Minibinder variants against a HicB-like antitoxin domain

The binder covers a patch of the HicB-like antitoxin of toxin-antitoxin system domain-containing protein that is made up of one face of a helix and the loops and strand beside it. Along that helix, a tryptophan and small alanines form a nonpolar surface edged by acidic side chains. Every structure and outcome described here is a prediction, and none rests on a binding measurement.

Target sequence: MTLNEYMELPYRMEVVPDKEEGGYAVMFPELPGCMTCGETLESAVSNAEDAKKEWILAALEEGQEIPMPDGLNDYSGQFKLRIPKSLHRQLSEQSKREGISMNQYCLYLLSRNDAIHSQG

Starting design, a minibinder of 72 residues: SMTFEEAWARAKRRFARIVREEGVEISEEMLAPYLIGLKALMRYKMKGKGLTPEEVPSSAFFKDYLRRVLAQ

Co-folded model of the target and the binder:
């Protein structure tokens, strides 16, 4: 993707009054370390667009991965989980006894426990 | 006169030293995006302010930047 294409993406902007320095601090939480400030709200927002541009340019120059905004990400329904070896063995043995895949057995356990979480 | 690349090289060394002095245990991979932010900030300041080598940000500046980054 090009600089211009990244600049069109809907990255979230946070603006916070700076009690110590006066004025406003601005950051893009989805772009780590991308921040600036301004004396007025208008200048802070204007400076933020320049800061985003410079962040993206620096990332492209260094070959750093540029994250997509959260609003464009889907949940794939997949993730990886690291577990103790003893739990892994237990899940494998129990799924075989139930005649289903370990994935299906884990889905059952997660779904059951998630359904009762509202009790706590 | 100092080029941007020379100023950036100095800033990276100073930032790395401050991360070590503050006792922050962070991998280079996890730190890399925040170095991008620092580079962008320096480029903005030098482009708009005409900074000289003597105006490269101080250790106090880098400590404040590190603290703000870690608070996210």
């Amino acid at each position: 993707m090009t600089l211009n294409e990244y600049m069109e993406l809907p990255y979230r902007m946070e603006v916070v009054p700076d009690k110590e320095e006066g004025g406003y601090a601005v950051m893009f939480p989805e772009l780590p370390g991308c921040m600036t400030c301004g004396e007025t709200l208008e200048s802070a927002v204007s400076n933020a667009e320049d800061a985003k541009k410079e962040w993206i340019l620096a990332a492209l120059e260094e070959g750093q991965e540029i994250p997509m905004p959260d609003g464009l990400n889907d949940y794939s329904g997949q993730f990886k989980l690291r577990i103790p070896k003893s739990l892994h063995r237990q899940l494998s043995e129990q799924s075989k006894r139930e005649g289903i895949s370990m994935n299906q057995y884990c889905l059952y356990l997660l779904s059951r426990n998630d359904a009762i979480h509202s009790q706590g | 006169s100092m080029t941007f690349e020379e100023a950036w090289a100095r800033a990276k060394r100073r930032f790395a030293r401050i991360v070590r002095e503050e006792g922050v245990e962070i991998s280079e991979e996890m730190l890399a995006p925040y170095l991008i932010g620092l580079k962008a900030l320096m480029r903005y300041k030098m482009k708009g302010k005409g900074l000289t080598p003597e105006e490269v940000p101080s250790s106090a500046f880098f400590k404040d930047y590190l603290r703000r980054v870690l608070a996210q």

Most of the starting interface comes from the binder's second helix. Binder P33 and Y34 lie against the target loop around P32, while binder I36 and A40 meet the target helix around W55. Binder K39, R43 and K47 form salt bridges along the acidic edge made by target E54, E61 and E62. Binder Y44 hydrogen-bonds to target N47, and Y65, from the binder's fourth helix, rests on target M35. All mutations are in the binder, and each mutant is built on the best design so far and compared with it.

Mutant 1. I36S is computed to be unfavorable. The isoleucine, in the second helix, lies against target W55, A58, A59, E62 and Q64, whereas the serine mutant cannot be placed reliably on the target. A short polar side chain is probably a poor cover for this largely nonpolar patch. The starting design is retained.

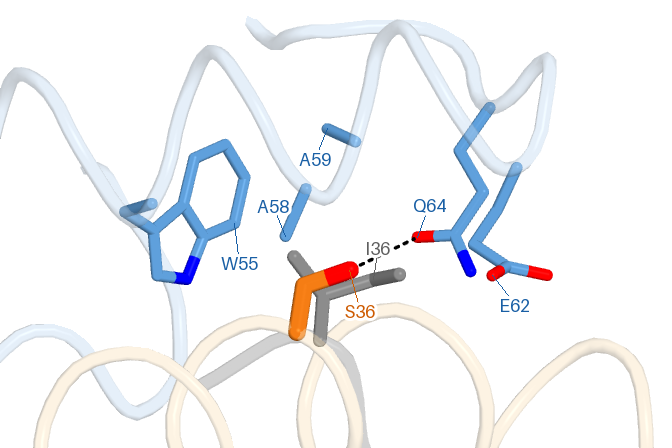
Close-up of I36S, with the old side chain in gray, the new one in orange, and target W55, A58, A59, E62 and Q64 in blue. Dashes in these pictures mark polar contacts in a single prediction; some don't hold up in repeat predictions, and the text doesn't count them.

Mutant 2. I36M is computed to be favorable and gives the new best design so far. Methionine meets the same target residues as isoleucine: W55, A58, A59, E62 and Q64. Its longer, flexible chain may settle against them more easily, although the contacts themselves do not explain the gain.

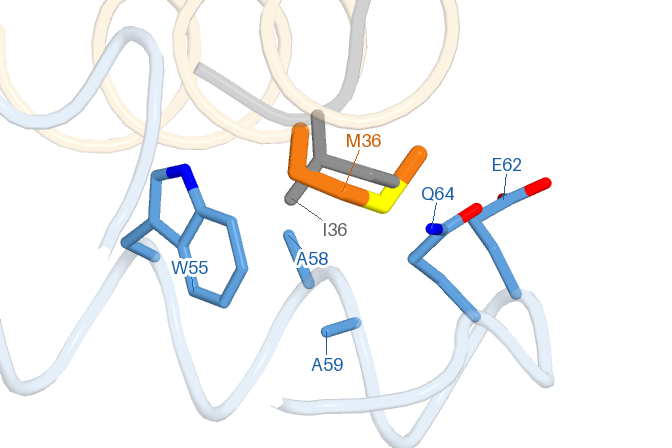
I36M is shown with target W55, A58, A59, E62 and Q64.

Mutant 3. For L41F, the computed effect is strongly unfavorable. Binder L41 belongs to the second helix but has no lasting contact with the target, and with phenylalanine the binder's placement becomes uncertain. No lost contact of L41 accounts for this; the larger ring may disturb the binder's own packing. Leucine stays.

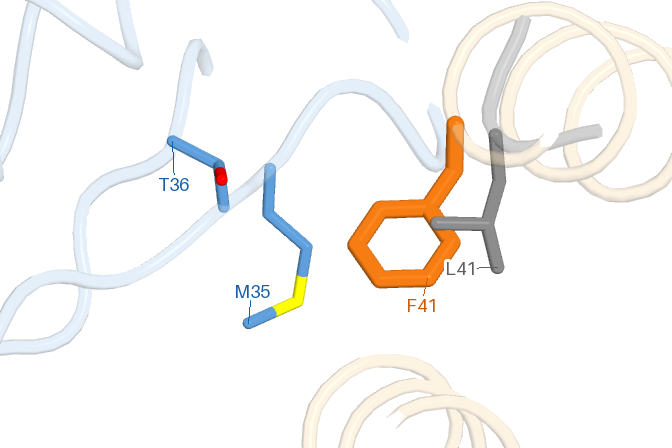
L41F is shown with target M35 and T36.

Mutant 4. Y44L is computed to be favorable and is carried forward. In the best design so far, this second-helix tyrosine only grazes target N47 and D50, whereas leucine sits against target D50, A51 and E54. Binder K49 also gains a salt bridge to target D50, and binder L51 reaches target C37. A more compact nonpolar side chain seems to fit better against this stretch of the target helix.

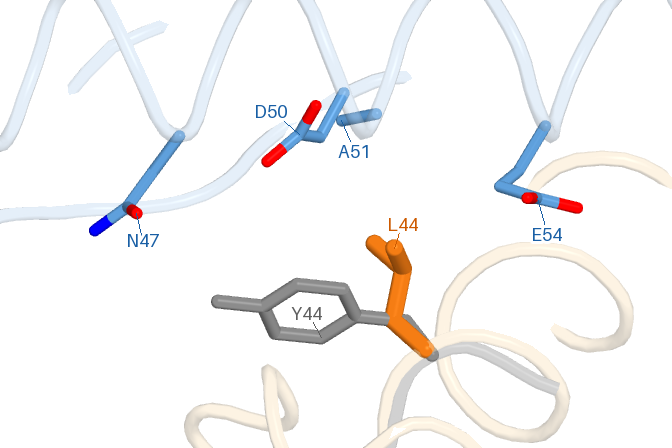
Y44L appears alongside target N47, D50, A51 and E54.

Mutant 5. Together, G37Y and Y65L are computed to be strongly unfavorable, and neither is kept. Binder G37, in the second helix, lies just within reach of target G33 and W55. Binder Y65 rests on target M35 and hydrogen-bonds to the backbone of target G33. The double mutant has no dependable binding mode. A ring at position 37 could crowd the interface, and leucine lacks tyrosine's hydrogen-bonding hydroxyl, but these effects cannot be separated here.

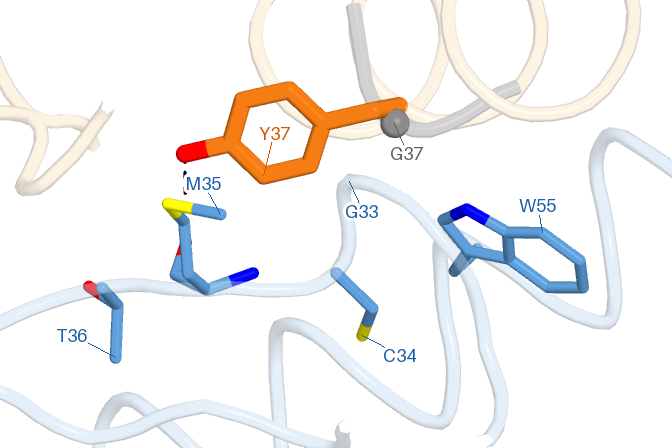
G37Y is shown with target G33, C34, M35, T36 and W55.

Mutant 6. G37V is computed to be strongly unfavorable. Valine presses on target G33, which glycine only brushed, and the binder shifts. Binder P33 and Y34 both lose contact with target P32, and the backbone of binder P33 loses its hydrogen bond to target W55. This suggests that the helix passes too close to the target here to accommodate the added side chain, and glycine remains.

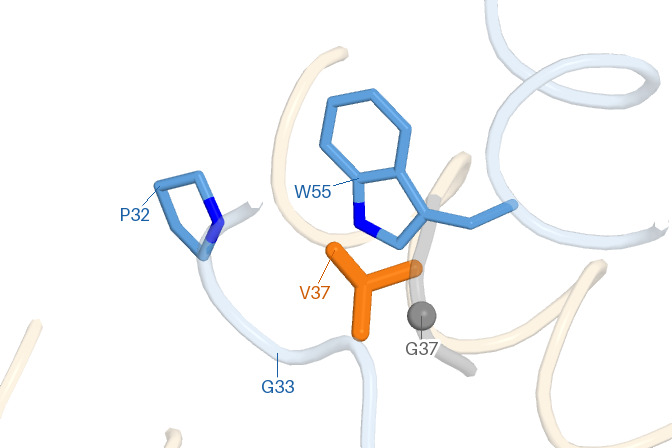
G37V appears with target P32, G33 and W55.

Mutant 7. The computed effect of Q72L is about neutral. The glutamine at the binder's C-terminus makes only marginal contact with target M27, and leucine finds no consistent partner on the target. With so little contact either way, the position probably contributes little. Glutamine is kept.

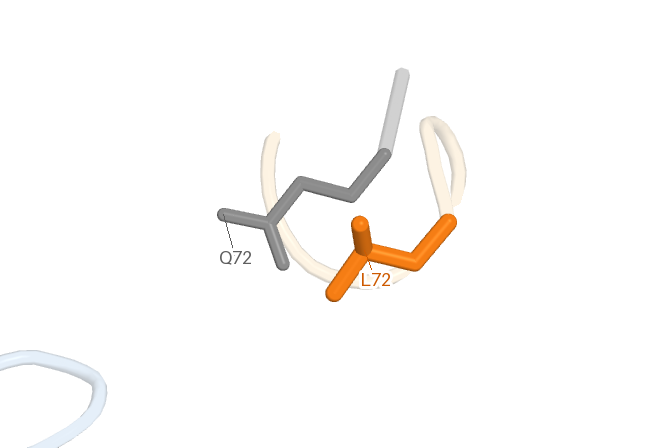
Q72L is shown with the old binder laid onto the new pose and no target residue near enough to draw.

Mutant 8. Y34I is computed to be roughly neutral and is not carried forward. The tyrosine, in the second helix, lies on target P32 and G33, while isoleucine only skims P32. Binder M30 gains contact with target P32 and binder Q72 hydrogen-bonds to the backbone of target G33, but binder L51 leaves target C37. These gains and losses may cancel.

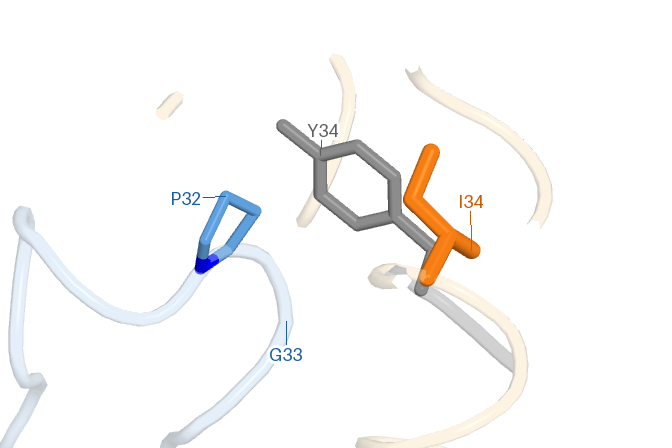
Y34I is shown beside target P32 and G33.

Mutant 9. The combination of Y34F and R43E is computed to be strongly unfavorable and is dropped. Beforehand, binder Y34 covers target P32 and G33, and binder R43 leans on target E54 while forming a salt bridge with target E61. Afterward, no reliable placement emerges. Y34F removes only a hydroxyl, whereas R43E puts a negative charge beside target glutamates. Repulsion is thus a plausible cause, though neither mutation is tested alone.

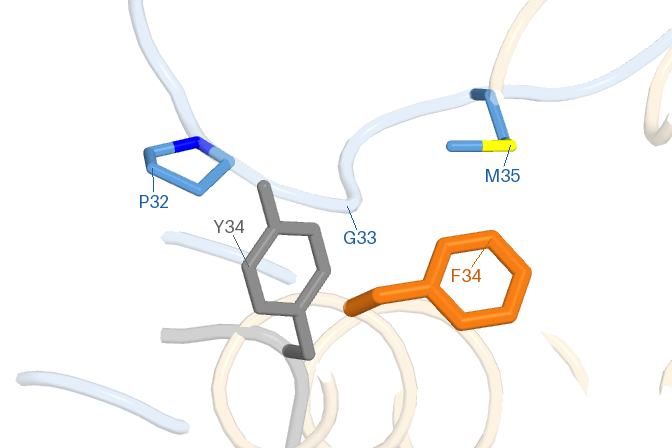
Y34F appears with target P32, G33 and M35.

Mutant 10. M36S is computed to be strongly unfavorable. Methionine spans target W55, A58, A59, E62 and Q64, and with serine the binder's position is again unresolved. As in mutant 1, the likely problem is the loss of nonpolar bulk over the target's tryptophan and alanines. Methionine stays.

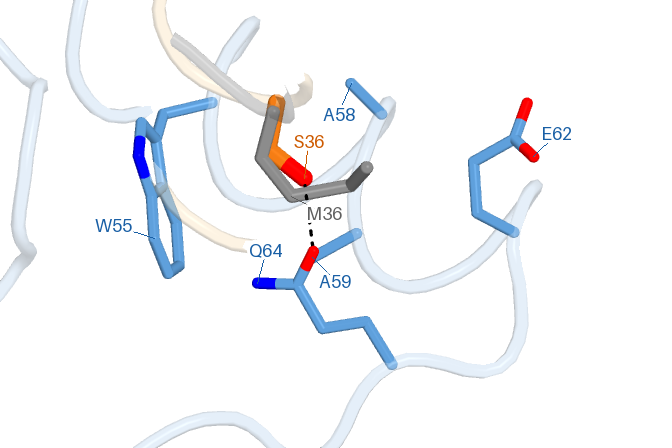
M36S is shown with target W55, A58, A59, E62 and Q64.

Mutant 11. With R43N, the computed outcome is strongly unfavorable, so arginine is retained. The arginine runs along target E54 to pair with target E61, and the asparagine mutant has no well-defined binding mode. Asparagine is short and uncharged, which suggests that losing arginine's reach and positive charge is costly even without a charge reversal.

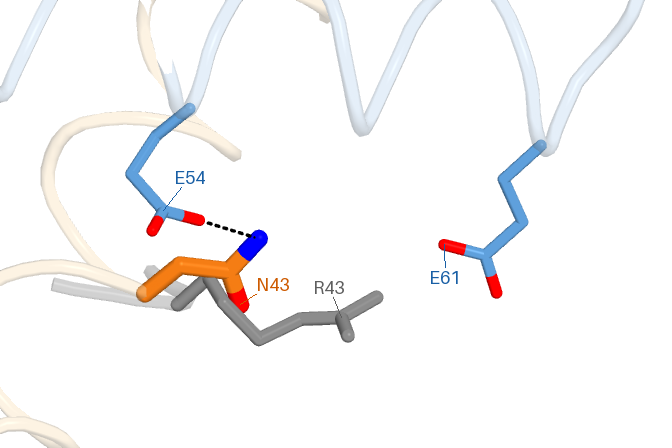
R43N appears beside target E54 and E61.

Mutant 12. L44F is computed to be strongly unfavorable. Leucine fits against target D50, A51 and E54, whereas phenylalanine leaves the arrangement of the complex in doubt. Both tyrosine and phenylalanine fare worse than leucine here, so a rigid aromatic ring is probably too large or poorly shaped for the space. Leucine is kept.

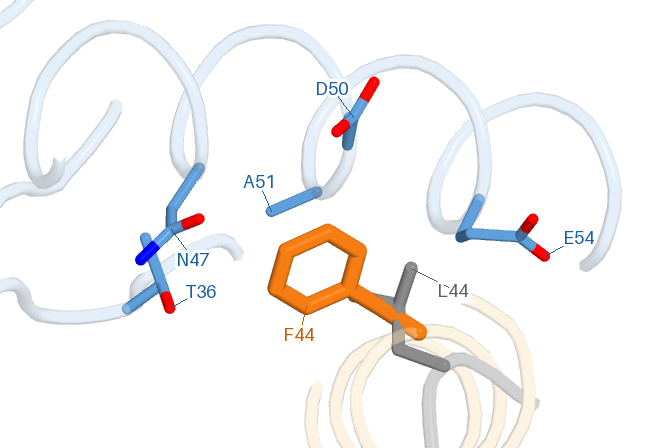
L44F is shown with target T36, N47, D50, A51 and E54.

Mutant 13. The mutation K39F is computed to be strongly unfavorable. The lysine, in the second helix, lies across target A58 and forms salt bridges with target E61 and E62. The mutant cannot be positioned with any certainty. Phenylalanine might replace the nonpolar part of lysine, but it has no charge to offer the glutamates, which likely explains the result. Lysine remains.

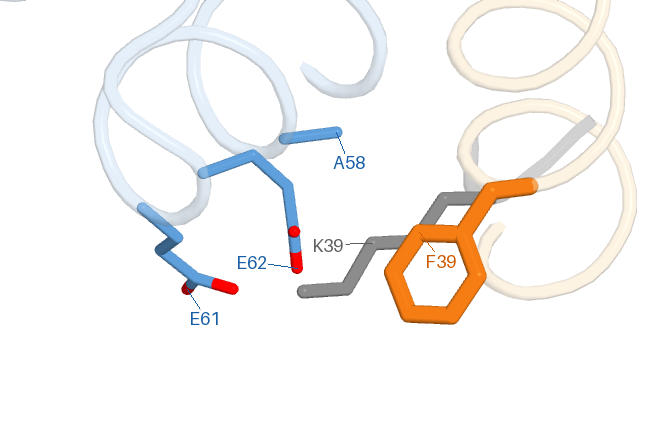
K39F appears with target A58, E61 and E62.

Mutant 14. A32Y is computed to be strongly unfavorable and is not kept. The alanine, early in the second helix, makes only a glancing contact with target Q64, and the tyrosine mutant yields no trustworthy placement. So faint a contact explains little, though there may be too little room for a large ring.

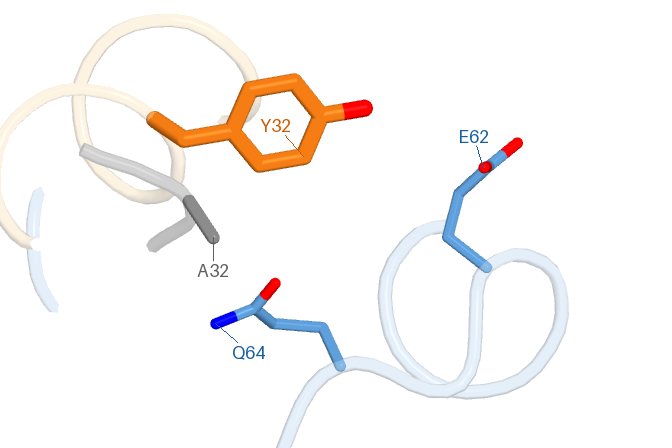
A32Y is shown near target E62 and Q64.

Mutant 15. For G37R, the computed result is strongly unfavorable. Glycine sits at the edge of contact with target G33 and W55, and with arginine no clear binding mode remains. Although the target has acidic residues elsewhere on this face, the immediate neighbors are uncharged, and lack of space is again the likely obstacle. Glycine stays.

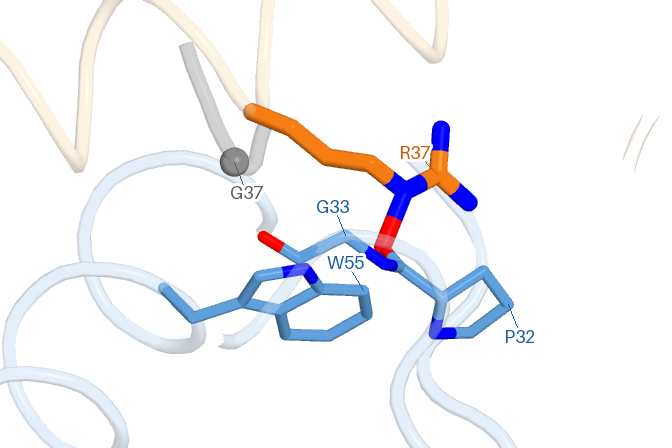
G37R appears alongside target P32, G33 and W55.

Mutant 16. M36F and R43F, made together, are computed to be strongly unfavorable, and both are discarded. Binder M36 covers the patch around target W55, A58 and A59, and binder R43 contacts target E54 and E61. The double mutant has no reliable position on the target. Removing the salt bridge to target E61 could be enough, as mutant 11 suggests, so whether position 36 tolerates phenylalanine remains open.

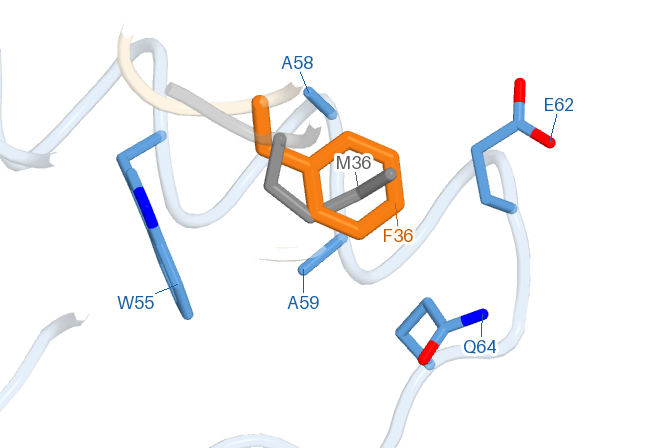
M36F is shown with target W55, A58, A59, E62 and Q64.

Mutant 17. P33L is computed to be strongly favorable and becomes part of the best design so far. The proline touches target P32 and Q64, and its backbone hydrogen-bonds to target W55. Leucine keeps target P32 and Q64 as partners and also nestles against target W55 and P67. The binder shifts, bringing its M30 onto target P32 and taking its Y65 off target M35. Leucine probably fills the nonpolar space between the target's tryptophan and prolines more fully, and it may also suit the second helix better than proline.

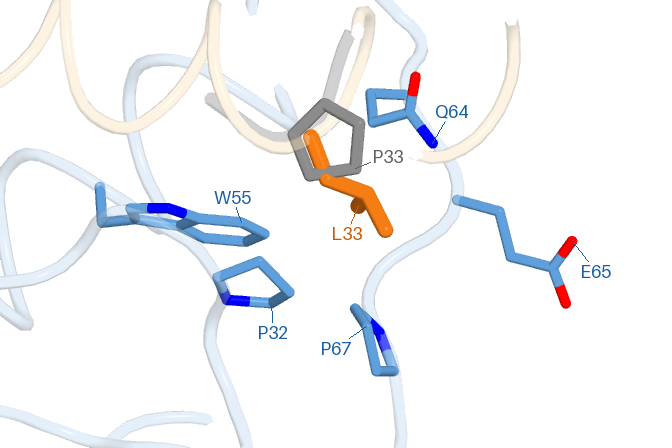
P33L appears with target P32, W55, Q64, E65 and P67.

Mutant 18. The pair M36I and P57S is computed to be favorable, and both are carried forward. Isoleucine, the starting residue at position 36, meets target W55, A58, A59, E62 and Q64 just as methionine does. Position 57, in the binder's third helix, has no persistent target contact as either proline or serine. Elsewhere, binder Y65 gains contact with target G33. Neither mutation can be given the credit: the preference for methionine in mutant 2 may have changed with the shifted interface, or serine may act through the binder's fold.

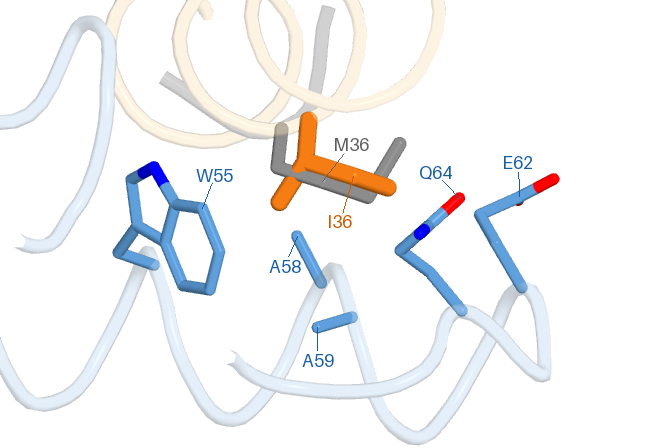
M36I is shown with target W55, A58, A59, E62 and Q64.

Mutant 19. G37M is computed to be strongly unfavorable and is not kept. Glycine lightly touches target P32, G33 and W55, whereas methionine bears on target G33 and the binder moves. Binder M30 loses target P32, and binder L33 loses target W55 and P67. Even a flexible side chain here appears to push the neighboring residues out of their contacts.

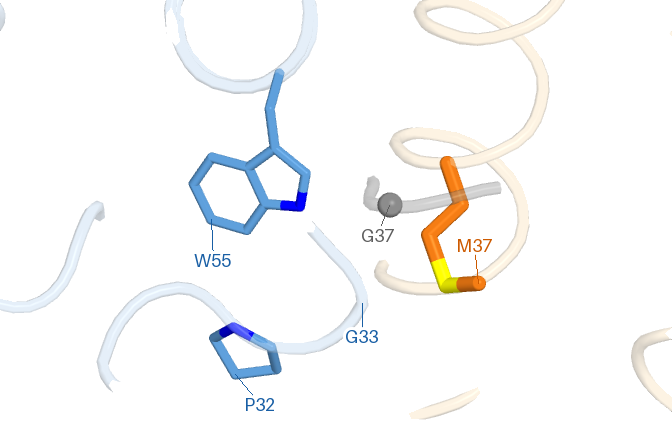
G37M appears beside target P32, G33 and W55.

The best design overall is mutant 18, which is computed to be far more favorable than the start and has a confidently predicted interface. It differs from the start by P33L, Y44L and P57S, since position 36 has returned to isoleucine.

Final design: SMTFEEAWARAKRRFARIVREEGVEISEEMLALYLIGLKALMRLKMKGKGLTPEEVSSSAFFKDYLRRVLAQ

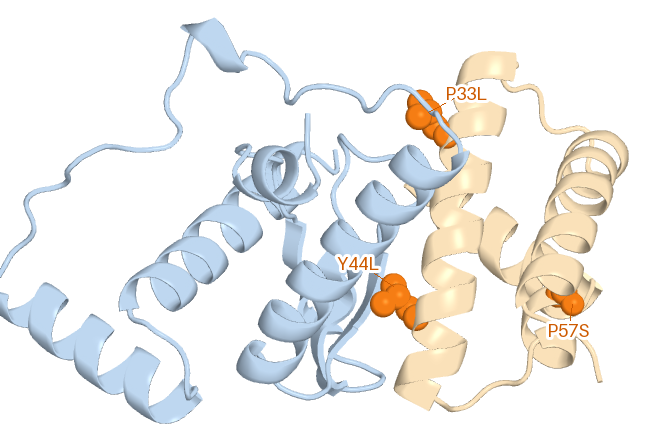
The whole final complex is shown with the target in pale blue, the binder in pale orange, and the side chains that differ from the start as orange spheres.

Against this target, the predictions favor a binder helix that lays aliphatic side chains along the surface around target W55. Leucine at binder position 33 reaches between target P32, W55 and P67. Isoleucine or methionine at position 36 covers target W55, A58 and A59, and leucine at position 44 fits against target D50, A51 and E54. Binder A40 also rests on this helix but is never varied. Around that center, binder M30 and Y34 contact target P32, binder W8 meets target E62, and the binder's fourth helix touches target G33 and M35, though the value of these contacts is less clear.

The predictions also favor long, positively charged side chains facing the acidic edge, with binder K39 paired to target E61 and E62 and binder R43 to target E61. Binder K47 makes a similar, untested salt bridge to target E54. At binder position 37 they favor glycine, apparently because it lets the helix approach closely. The changes to avoid, on this computed evidence, are added bulk at position 37, serine at 36, loss of positive charge at 39 or 43, and aromatic rings at 32, 41 or 44.